The starting design, a 76-residue minibinder, sat with three helices against its target, a gamma-glutamylcyclotransferase AIG2-like domain-containing protein from Balneolaceae. All structures and effects of sequence changes described here were computed predictions, not measurements.

Target sequence: MNDRYIVVYGLLKSMYDNEAAVFVRKHCRLVGEATFPGYLYDLENYPGVIYDEDSPFTVFGELFQITGDRVALTSFLDEFENVGPRFEHPNEYRKEVIPVTVGDKIYEASCYLYNRNPDGLKLIESGRYENIHGTRK

Starting design: MEEPSLKERLAEGPSPERERALEAFLAFMDHIAGRAPKEEVRELELILMLLLILDPEAMFRAMREFAEENGIEFEP

Predicted structure:
């Protein structure tokens, strides 16, 4: 069964009008707000997240169902998140499938998780990335 | 190690040049659908999307080259 869901928690959320966020919405349908246990960190210009089923914090993201060209979208997202052998190791993000909740349903969704040591990074305890960088005014 | 990532470029905020390129990109992709082989359209879409963010002028050049190679008329 192919996995046609992605969850985003930062610059690609529907509140943003940057070129990459628009591209996601070109190839996806927004399913709704998604939650999962973890840690959301502020990396100053963009966020990173760690999934941890034992976390006391909830991360709030958005679940998208891919409706357009999956290869074009996922190839772009890998480049956007610097995932792959040509990028510095350890890669800043890694792609994993994680369980997320939308309403009363659980979905298996691809997510770009922070892949480096989070020590010293600022935790966003609310679990919501609402930085205005990349938004239209 | 001085080049901003795609994320860093987008986090800097809106750019009239990128906004114009985005509008052209969306229009072009819609225009060429069904007028060129599917695999070529897919490959082009990725390239144009990356160039749109990194080098909009190069995006327009690649767009024009594709149109010429495929006998497609388009005005950006």
């Amino acid at each position: 069964m192919n996995d046609r869901y992605i969850v985003v928690y930062g610059l690609l959320k529907s509140m943003y009008d940057n070129e990459a966020a628009v591209f996601v919405r070109k190839h996806c349908r927004l399913v709704g707000e998604a939650t999962f246990p973890g840690y959301l960190y502020d990396l100053e210009n963009y966020p990173g997240v760690i999934y941890d089923e034992d976390s006391p914090f909830t991360v709030f993201g958005e679940l998208f169902q891919i409706t357009g060209d999956r290869v074009a979208l996922t190839s772009f997202l890998d480049e956007f998140e610097n995932v792959g052998p040509r990028f510095e190791h350890p890669n800043e993000y890694r792609k994993e499938v994680i369980p997320v909740t939308v309403g009363d349903k659980i979905y298996e969704a691809s997510c770009y998780l922070y892949n480096r040591n989070p020590d010293g990074l600022k935790l966003i305890e609310s679990g919501r990335y609402e930085n205005i960088h990349g938004t239209r005014k | 190690m001085e080049e901003p990532s795609l994320k860093e470029r987008l986090a800097e905020g809106p750019s009239p040049e990128r906004e114009r390129a985005l509008e052209a990109f969306l229009a072009f992709m819609d225009h060429i659908a069904g007028r060129a082989p599917k695999e070529e359209v897919r490959e082009l879409e990725l390239i144009l999307m990356l160039l749109l963010i990194l080098d909009p002028e190069a995006m327009f050049r690649a767009m024009r080259e594709f149109a010429e190679e495929n006998g497609i008329e388009f005005e950006p």

The binder's first helix lay against target Tyr46, Phe80 and their neighbours. The second ran past target Glu19, Val22, Phe23 and Lys26, and the third covered target Phe23 and Phe76 and reached Asp69.

The first round tried Met49Leu in the third helix, where the methionine rested on target Glu19, Phe23 and Phe76. The variant was predicted to be a weaker binder than the starting design, which remained the current lead. Leucine met the same residues, so the contacts did not explain the loss, although a flexible, unbranched chain may fit better between the aromatic rings.

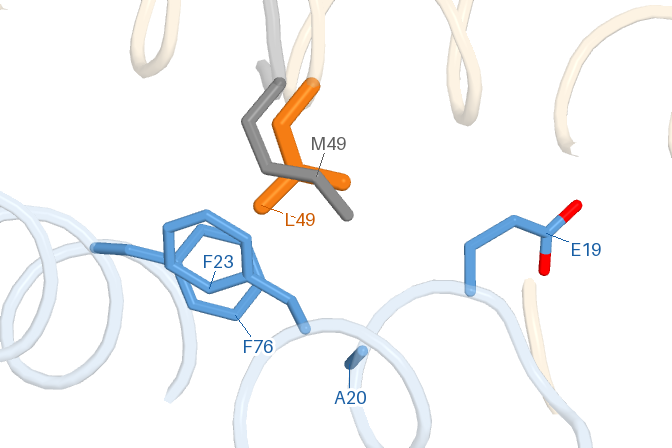
Met49Leu is shown with the old side chain in gray, the new one in orange, and target Glu19, Ala20, Phe23 and Phe76 in blue. In every panel, a dashed line is a polar contact in that particular model; the text follows the consensus of the predictions, so the two can differ.

Round two combined Met49Leu with Glu8Arg, Ala11Val and Gly13Asn. Binder Ala11 lay against target Asn45, while Glu8 and Gly13 only grazed target Tyr46 and Gly134, respectively. Predicted binding was impaired. Val11 kept its partner, but Leu49 lost target Glu19 and binder Leu46 lost target Ser75. Met49Leu had already been unfavorable alone, and the share of the other swaps could not be separated.

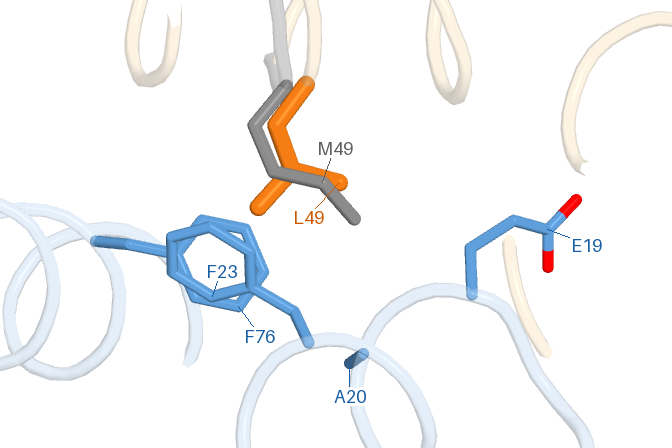
Met49Leu, one of this round's swaps, is shown beside target Glu19, Ala20, Phe23 and Phe76.

In round three, Lys7Phe replaced a first-helix lysine that lay along target Tyr46, Phe80 and Tyr93, with a salt bridge to Glu81 and a hydrogen bond to Tyr93. The swap appeared to impair modelled binding severely. Phenylalanine retained the aromatic neighbours but neither polar bond, suggesting that this site needed the lysine's charged tip as well as its hydrocarbon stem.

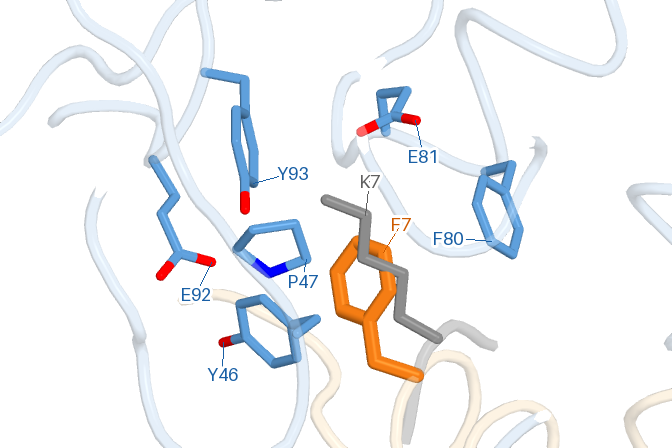
Lys7Phe is shown among target Tyr46, Phe80, Glu81 and Tyr93.

Round four made Arg42Thr in the third helix, where the arginine formed a salt bridge with target Asp69. For predicted binding, the swap was beneficial, and it entered the current lead. Threonine hydrogen-bonded to Asp69 and nestled against target Val71 and Ala72, while binder Glu45 also reached Ala72. A short side chain bearing both a hydroxyl and a methyl group probably suited this partly polar, partly hydrophobic patch.

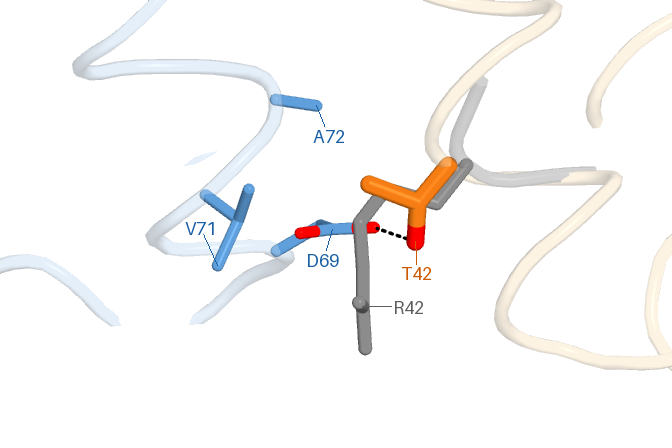
Arg42Thr is shown with target Asp69, Val71 and Ala72.

Round five tested Arg18Gln at a second-helix arginine that leaned on target Glu19 and formed a salt bridge with it. With this swap, the design was expected to bind far worse. Glutamine hardly reached the glutamate, and losing the charge pair with little to compensate was the likely cause.

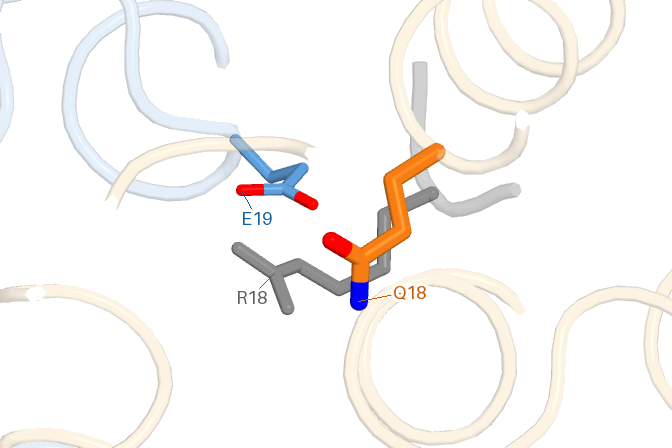
Arg18Gln is shown with target Glu19.

Round six brought together Leu10Val, Pro14Met, Arg18Tyr and Leu50Ile. Binder Leu10 touched target Asn18, Ala20 and Phe80, the loop residue Pro14 skimmed target Thr135, Arg18 paired with target Glu19, and Leu50 rested on target Phe76 and Glu79. The variant was predicted to grip more tightly than the current lead, and all four swaps were carried forward.

Met14 now lay against target Asn18 and Glu19, and binder Arg9 took over the salt bridge to that glutamate. Val10 kept target Asn18 and Phe80, whereas Tyr18 and Ile50 made only glancing contact. The new loop packing and replacement bridge may have offset the loss of Arg18, but no single swap could be credited.

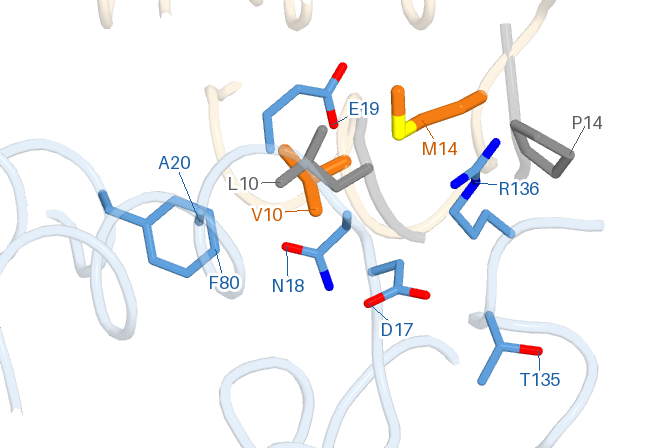
Leu10Val and Pro14Met are shown with target Asn18, Glu19, Ala20, Phe80 and Thr135.

Round seven tried Ser5Asn, Met14Phe, Lys38Glu and Ile50Leu. Of the residues replaced, only Met14 sat firmly on the target, at Asn18 and Glu19; Ser5 brushed target Asn82, Lys38 target Asp69, and Ile50 target Phe76 and Glu79. The variant was computed to be a much weaker binder than the current lead. It could not be placed reliably on the target. A rigid ring at position 14 might have fitted poorly, but that swap was not isolated.

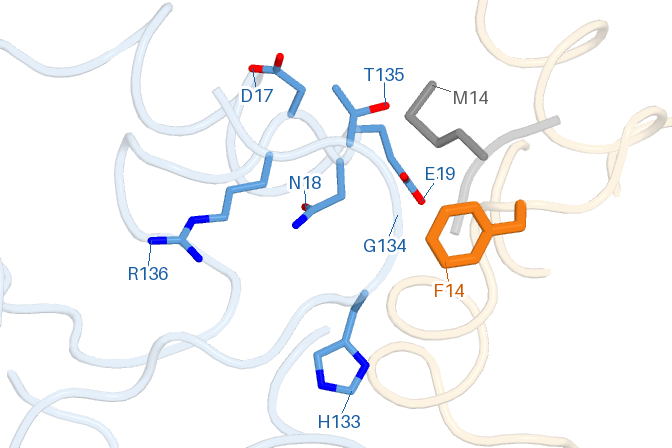
Met14Phe is shown near target Asn18, Glu19, Thr135 and Arg136.

Round eight introduced Glu19Pro, Leu22Asn, Met49Phe and Leu52Pro. The binder's own Glu19 scarcely met target Lys137, while Leu22, Met49 and Leu52 all bordered the target's Glu19, with Leu22 also on target Val22 and Met49 on target Phe23 and Phe76. Modelled binding was greatly impaired, and no dependable arrangement emerged. Prolines can disrupt helices, and the other swaps altered hydrophobic contacts, so several causes were plausible.

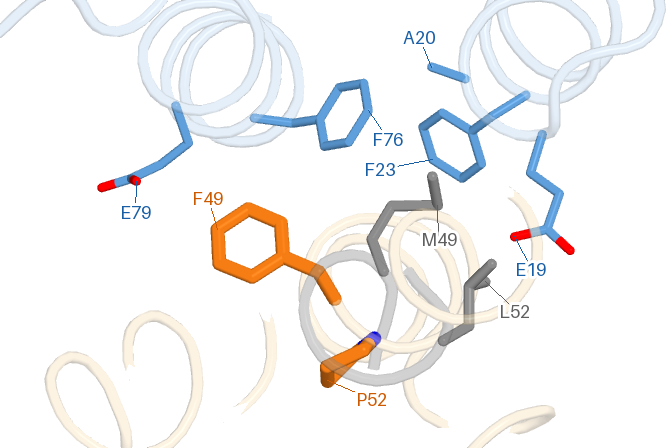
Met49Phe and Leu52Pro are shown with target Glu19, Phe23, Phe76 and Glu79.

In round nine, Glu19Leu alone replaced that second-helix glutamate near target Lys137. It appeared to weaken predicted binding sharply. The leucine found no lasting partner, binder Leu22 lost target Glu19, and binder Leu26 lost target Val22, although Tyr18 moved onto target Glu19. The effect may have been indirect, through a shift in how the helix sat.

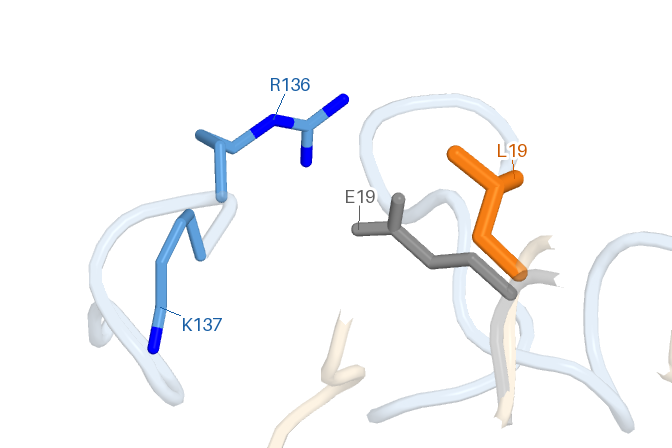
The binder's Glu19Leu is shown with target Arg136 and Lys137.

Round ten made Gly13Pro in the loop after the first helix, where the glycine had no consistent target contact. As far as computed binding went, the swap was highly detrimental. Proline made no steady contact either, but binder Arg9 and Met14 both lost target Glu19, and Glu45 lost target Ala72. Glycine probably allowed a backbone shape that positioned its neighbours.

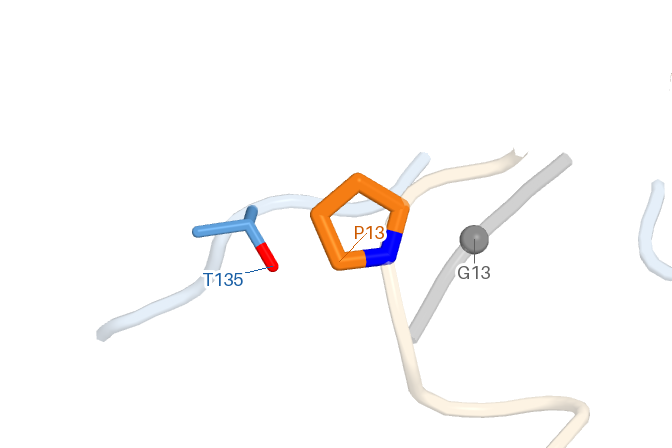
Gly13Pro is shown near target Thr135.

Round eleven tested Glu12Gln at the end of the first helix, another position without a regular target partner. The design was expected to bind about equally well, and the swap was not kept. Glutamine just brushed target Gly134, and binder Lys7 added packing against target Tyr93. The charge at position 12 seemed to matter little.

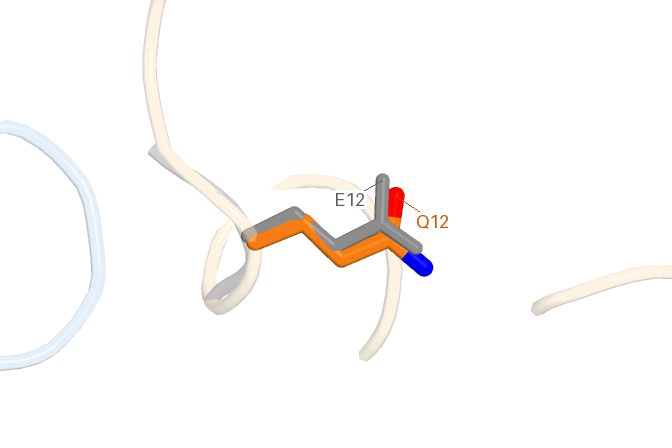
Glu12Gln is shown with no target residue close enough to be drawn.

In round twelve, Ala11Leu enlarged the first-helix residue facing target Asn45. The variant was predicted to hold the target far more loosely than the current lead did. Its position was too uncertain for contacts to be read. Limited room was a reasonable inference, consistent with the earlier variant containing Ala11Val.

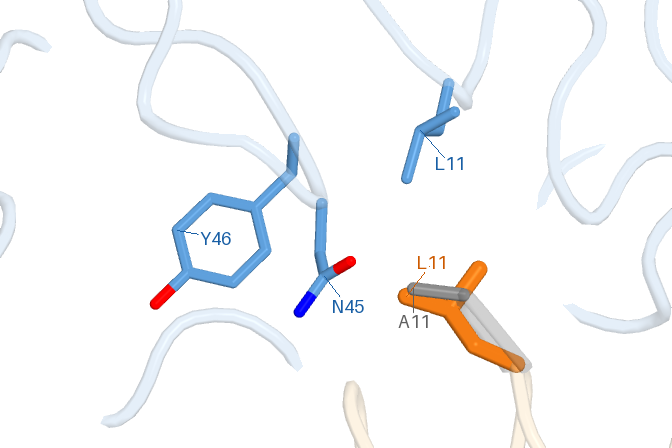
The binder's Ala11Leu is shown with the target's Leu11, Asn45 and Tyr46.

Round thirteen reversed a charge with Arg9Glu, at the first-helix arginine paired with target Glu19. The variant was modelled as about as effective a binder as the current lead, which kept its arginine. The salt bridge disappeared, but binder Glu9, Gly13 and Met14 formed hydrogen bonds involving backbone atoms with target Arg136, and Glu12 lay against it. These gains may have balanced the loss.

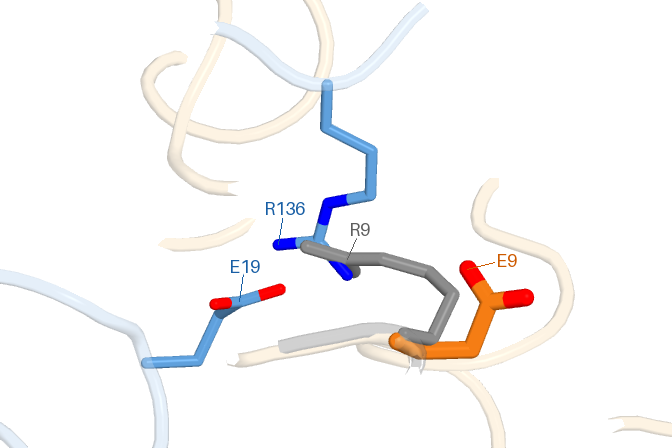
Arg9Glu is shown with target Glu19 and Arg136.

Round fourteen tried Glu45Tyr in the third helix. The glutamate touched target Phe23 and Ala72, formed a salt bridge with Lys26 and a hydrogen bond with His27, and sat near the like-charged Asp69. Predicted binding was severely impaired, with no reliable placement of the binder. Any relief of repulsion was probably outweighed by removing the partner of target Lys26 and His27 and adding a bulky ring.

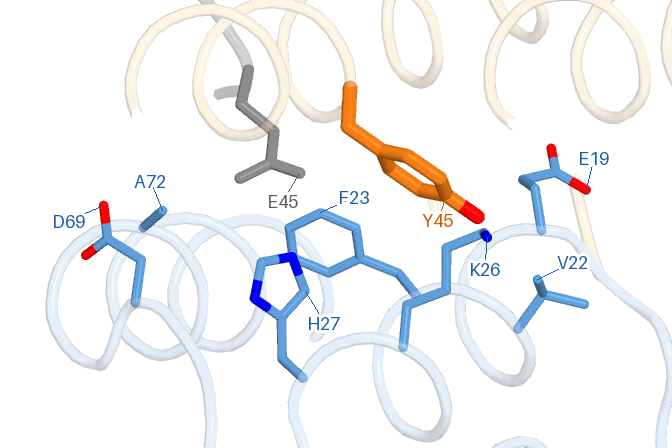
Glu45Tyr is shown among target Phe23, Lys26, His27, Asp69 and Ala72.

Round fifteen made Leu46Met at the next binder position, which rested on target Ser75 and Phe76. The swap appeared to reduce computed binding greatly. No trustworthy complex remained to explain this, though the site may have preferred leucine's compact branching to a longer chain.

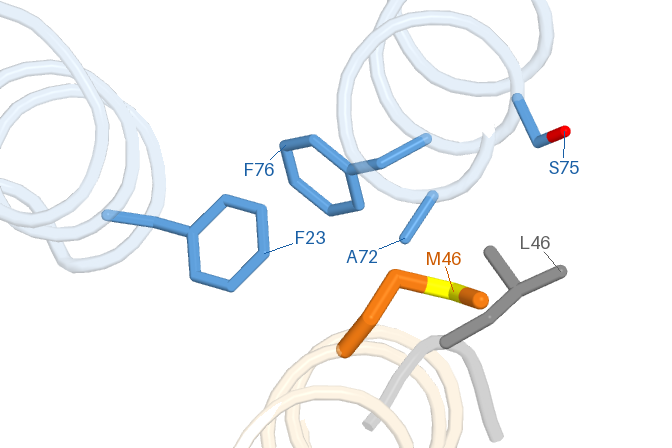
Leu46Met is shown with target Phe23, Ala72, Ser75 and Phe76.

In round sixteen, Thr42Arg put the original arginine in place of the threonine contacting target Asp69, Val71 and Ala72. For predicted binding, this was detrimental. Arginine regained its salt bridge and touched Val71, but both it and binder Glu45 lost Ala72. This supported the inference that close fit mattered more here than charge pairing.

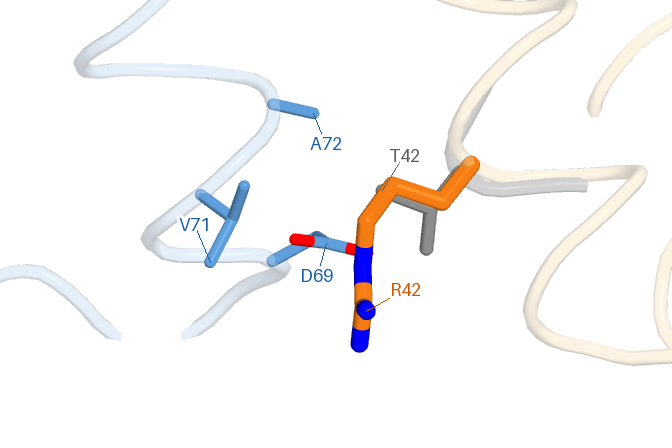
Thr42Arg is shown with target Asp69, Val71 and Ala72.

Round seventeen combined Lys7Leu, Glu8Val, Leu26Val and Lys38Leu. Binder Lys7 bonded to target Glu81 and Tyr93, Leu26 lay on target Val22 and Lys26, and Glu8 and Lys38 skimmed target Tyr46 and Asp69, respectively. With these swaps, the design was expected to bind much worse, and its placement was unresolved. Removing the amine of Lys7 was a plausible contributor, given Lys7Phe, but the other swaps could not be cleared.

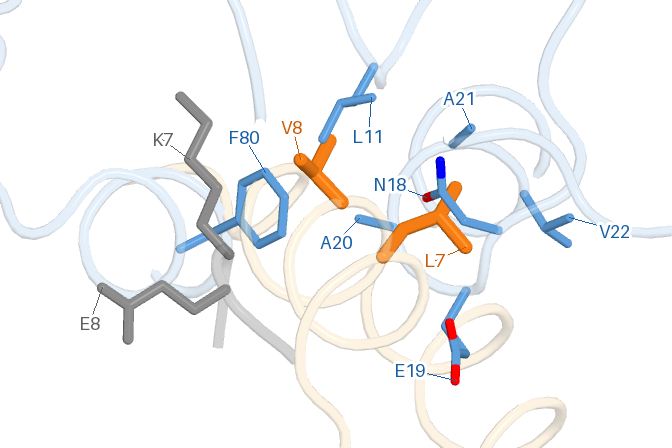
Lys7Leu and Glu8Val are shown with the variant laid onto the earlier design's pose, near target Leu11, Asn18, Glu19 and Phe80.

Round eighteen tested Lys7Glu, Ala11Ile, Phe25Leu and Lys38Glu. Binder Lys7 and Lys38 had the partners just described, while Ala11 faced target Asn45 and Phe25 met target Phe23. The predicted grip was far looser than that of the current lead, and no convincing arrangement was found. Repulsion between Glu7 and target Glu81 and crowding at position 11 were both possible, though neither was isolated.

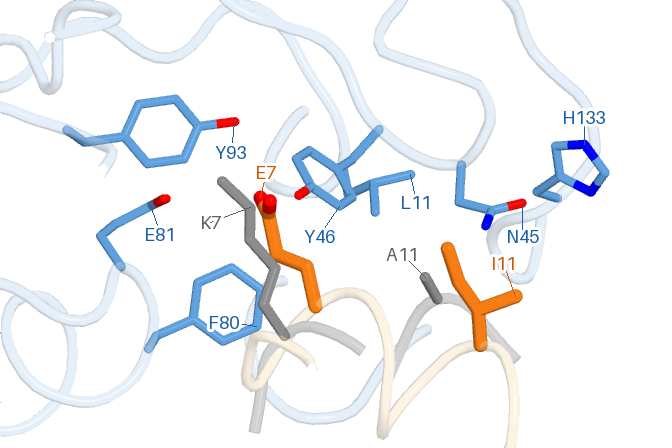
Lys7Glu and Ala11Ile are shown with target Asn45, Tyr46, Phe80, Glu81 and Tyr93.

Round nineteen made Arg9Tyr, again replacing the arginine that paired with target Glu19. The variant was predicted to be a far weaker binder and could not be positioned with confidence. Since Arg9Glu had been tolerated, losing the bridge was an insufficient explanation; tyrosine perhaps failed to support the alternative contacts with target Arg136.

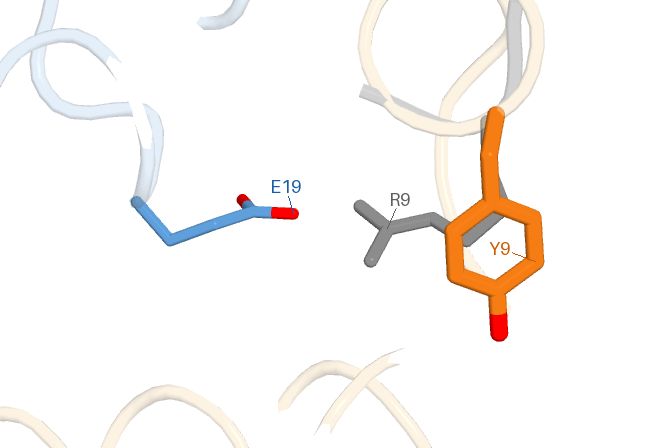
Arg9Tyr is shown with target Glu19.

The best design overall was therefore that of round six, carrying Leu10Val, Pro14Met, Arg18Tyr, Arg42Thr and Leu50Ile. It was predicted to bind far better than the starting design, with a confidently modelled interface.

Final design: MEEPSLKERVAEGMSPEYERALEAFLAFMDHIAGRAPKEEVTELELILMILLILDPEAMFRAMREFAEENGIEFEP

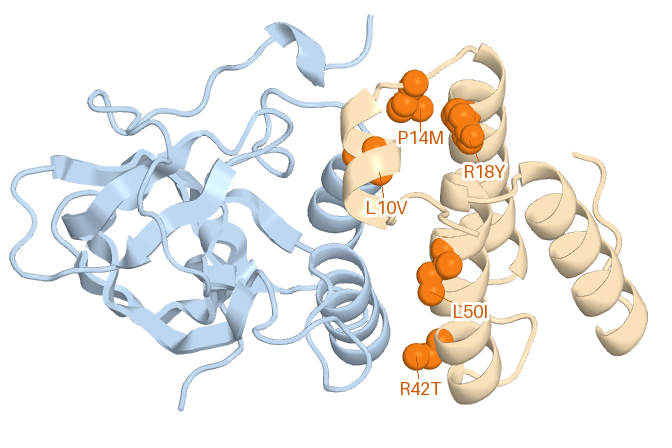
The whole final complex is shown with the target in pale blue, the binder in pale orange, and side chains that differ from the start as orange spheres.

Taken together, the predictions favored a closely fitted hydrophobic face flanked by polar anchors. Binder Phe25, Leu46, Met49 and Ile53 covered the target's Phe23 and Phe76, Leu6 and Val10 covered target Phe80, and Leu22 and Leu26 met target Val22. Shape seemed important, since exchanging leucine and methionine was unfavorable at both 46 and 49. The favored anchors were lysine at 7 for target Glu81 and Tyr93, glutamate at 45 for target Lys26 and His27, and threonine in preference to arginine at 42 for the patch around target Asp69.

The predictions also favored an arginine, at binder position 9 or 18, within reach of target Glu19, although contacts with target Arg136 apparently could substitute. Methionine at 14 added packing nearby as part of a favorable group of swaps. The changes to avoid, by these predictions, were added bulk at binder position 11, proline in place of Gly13, leucine in place of the binder's Glu19, and aromatic rings at 7, 9 or 45.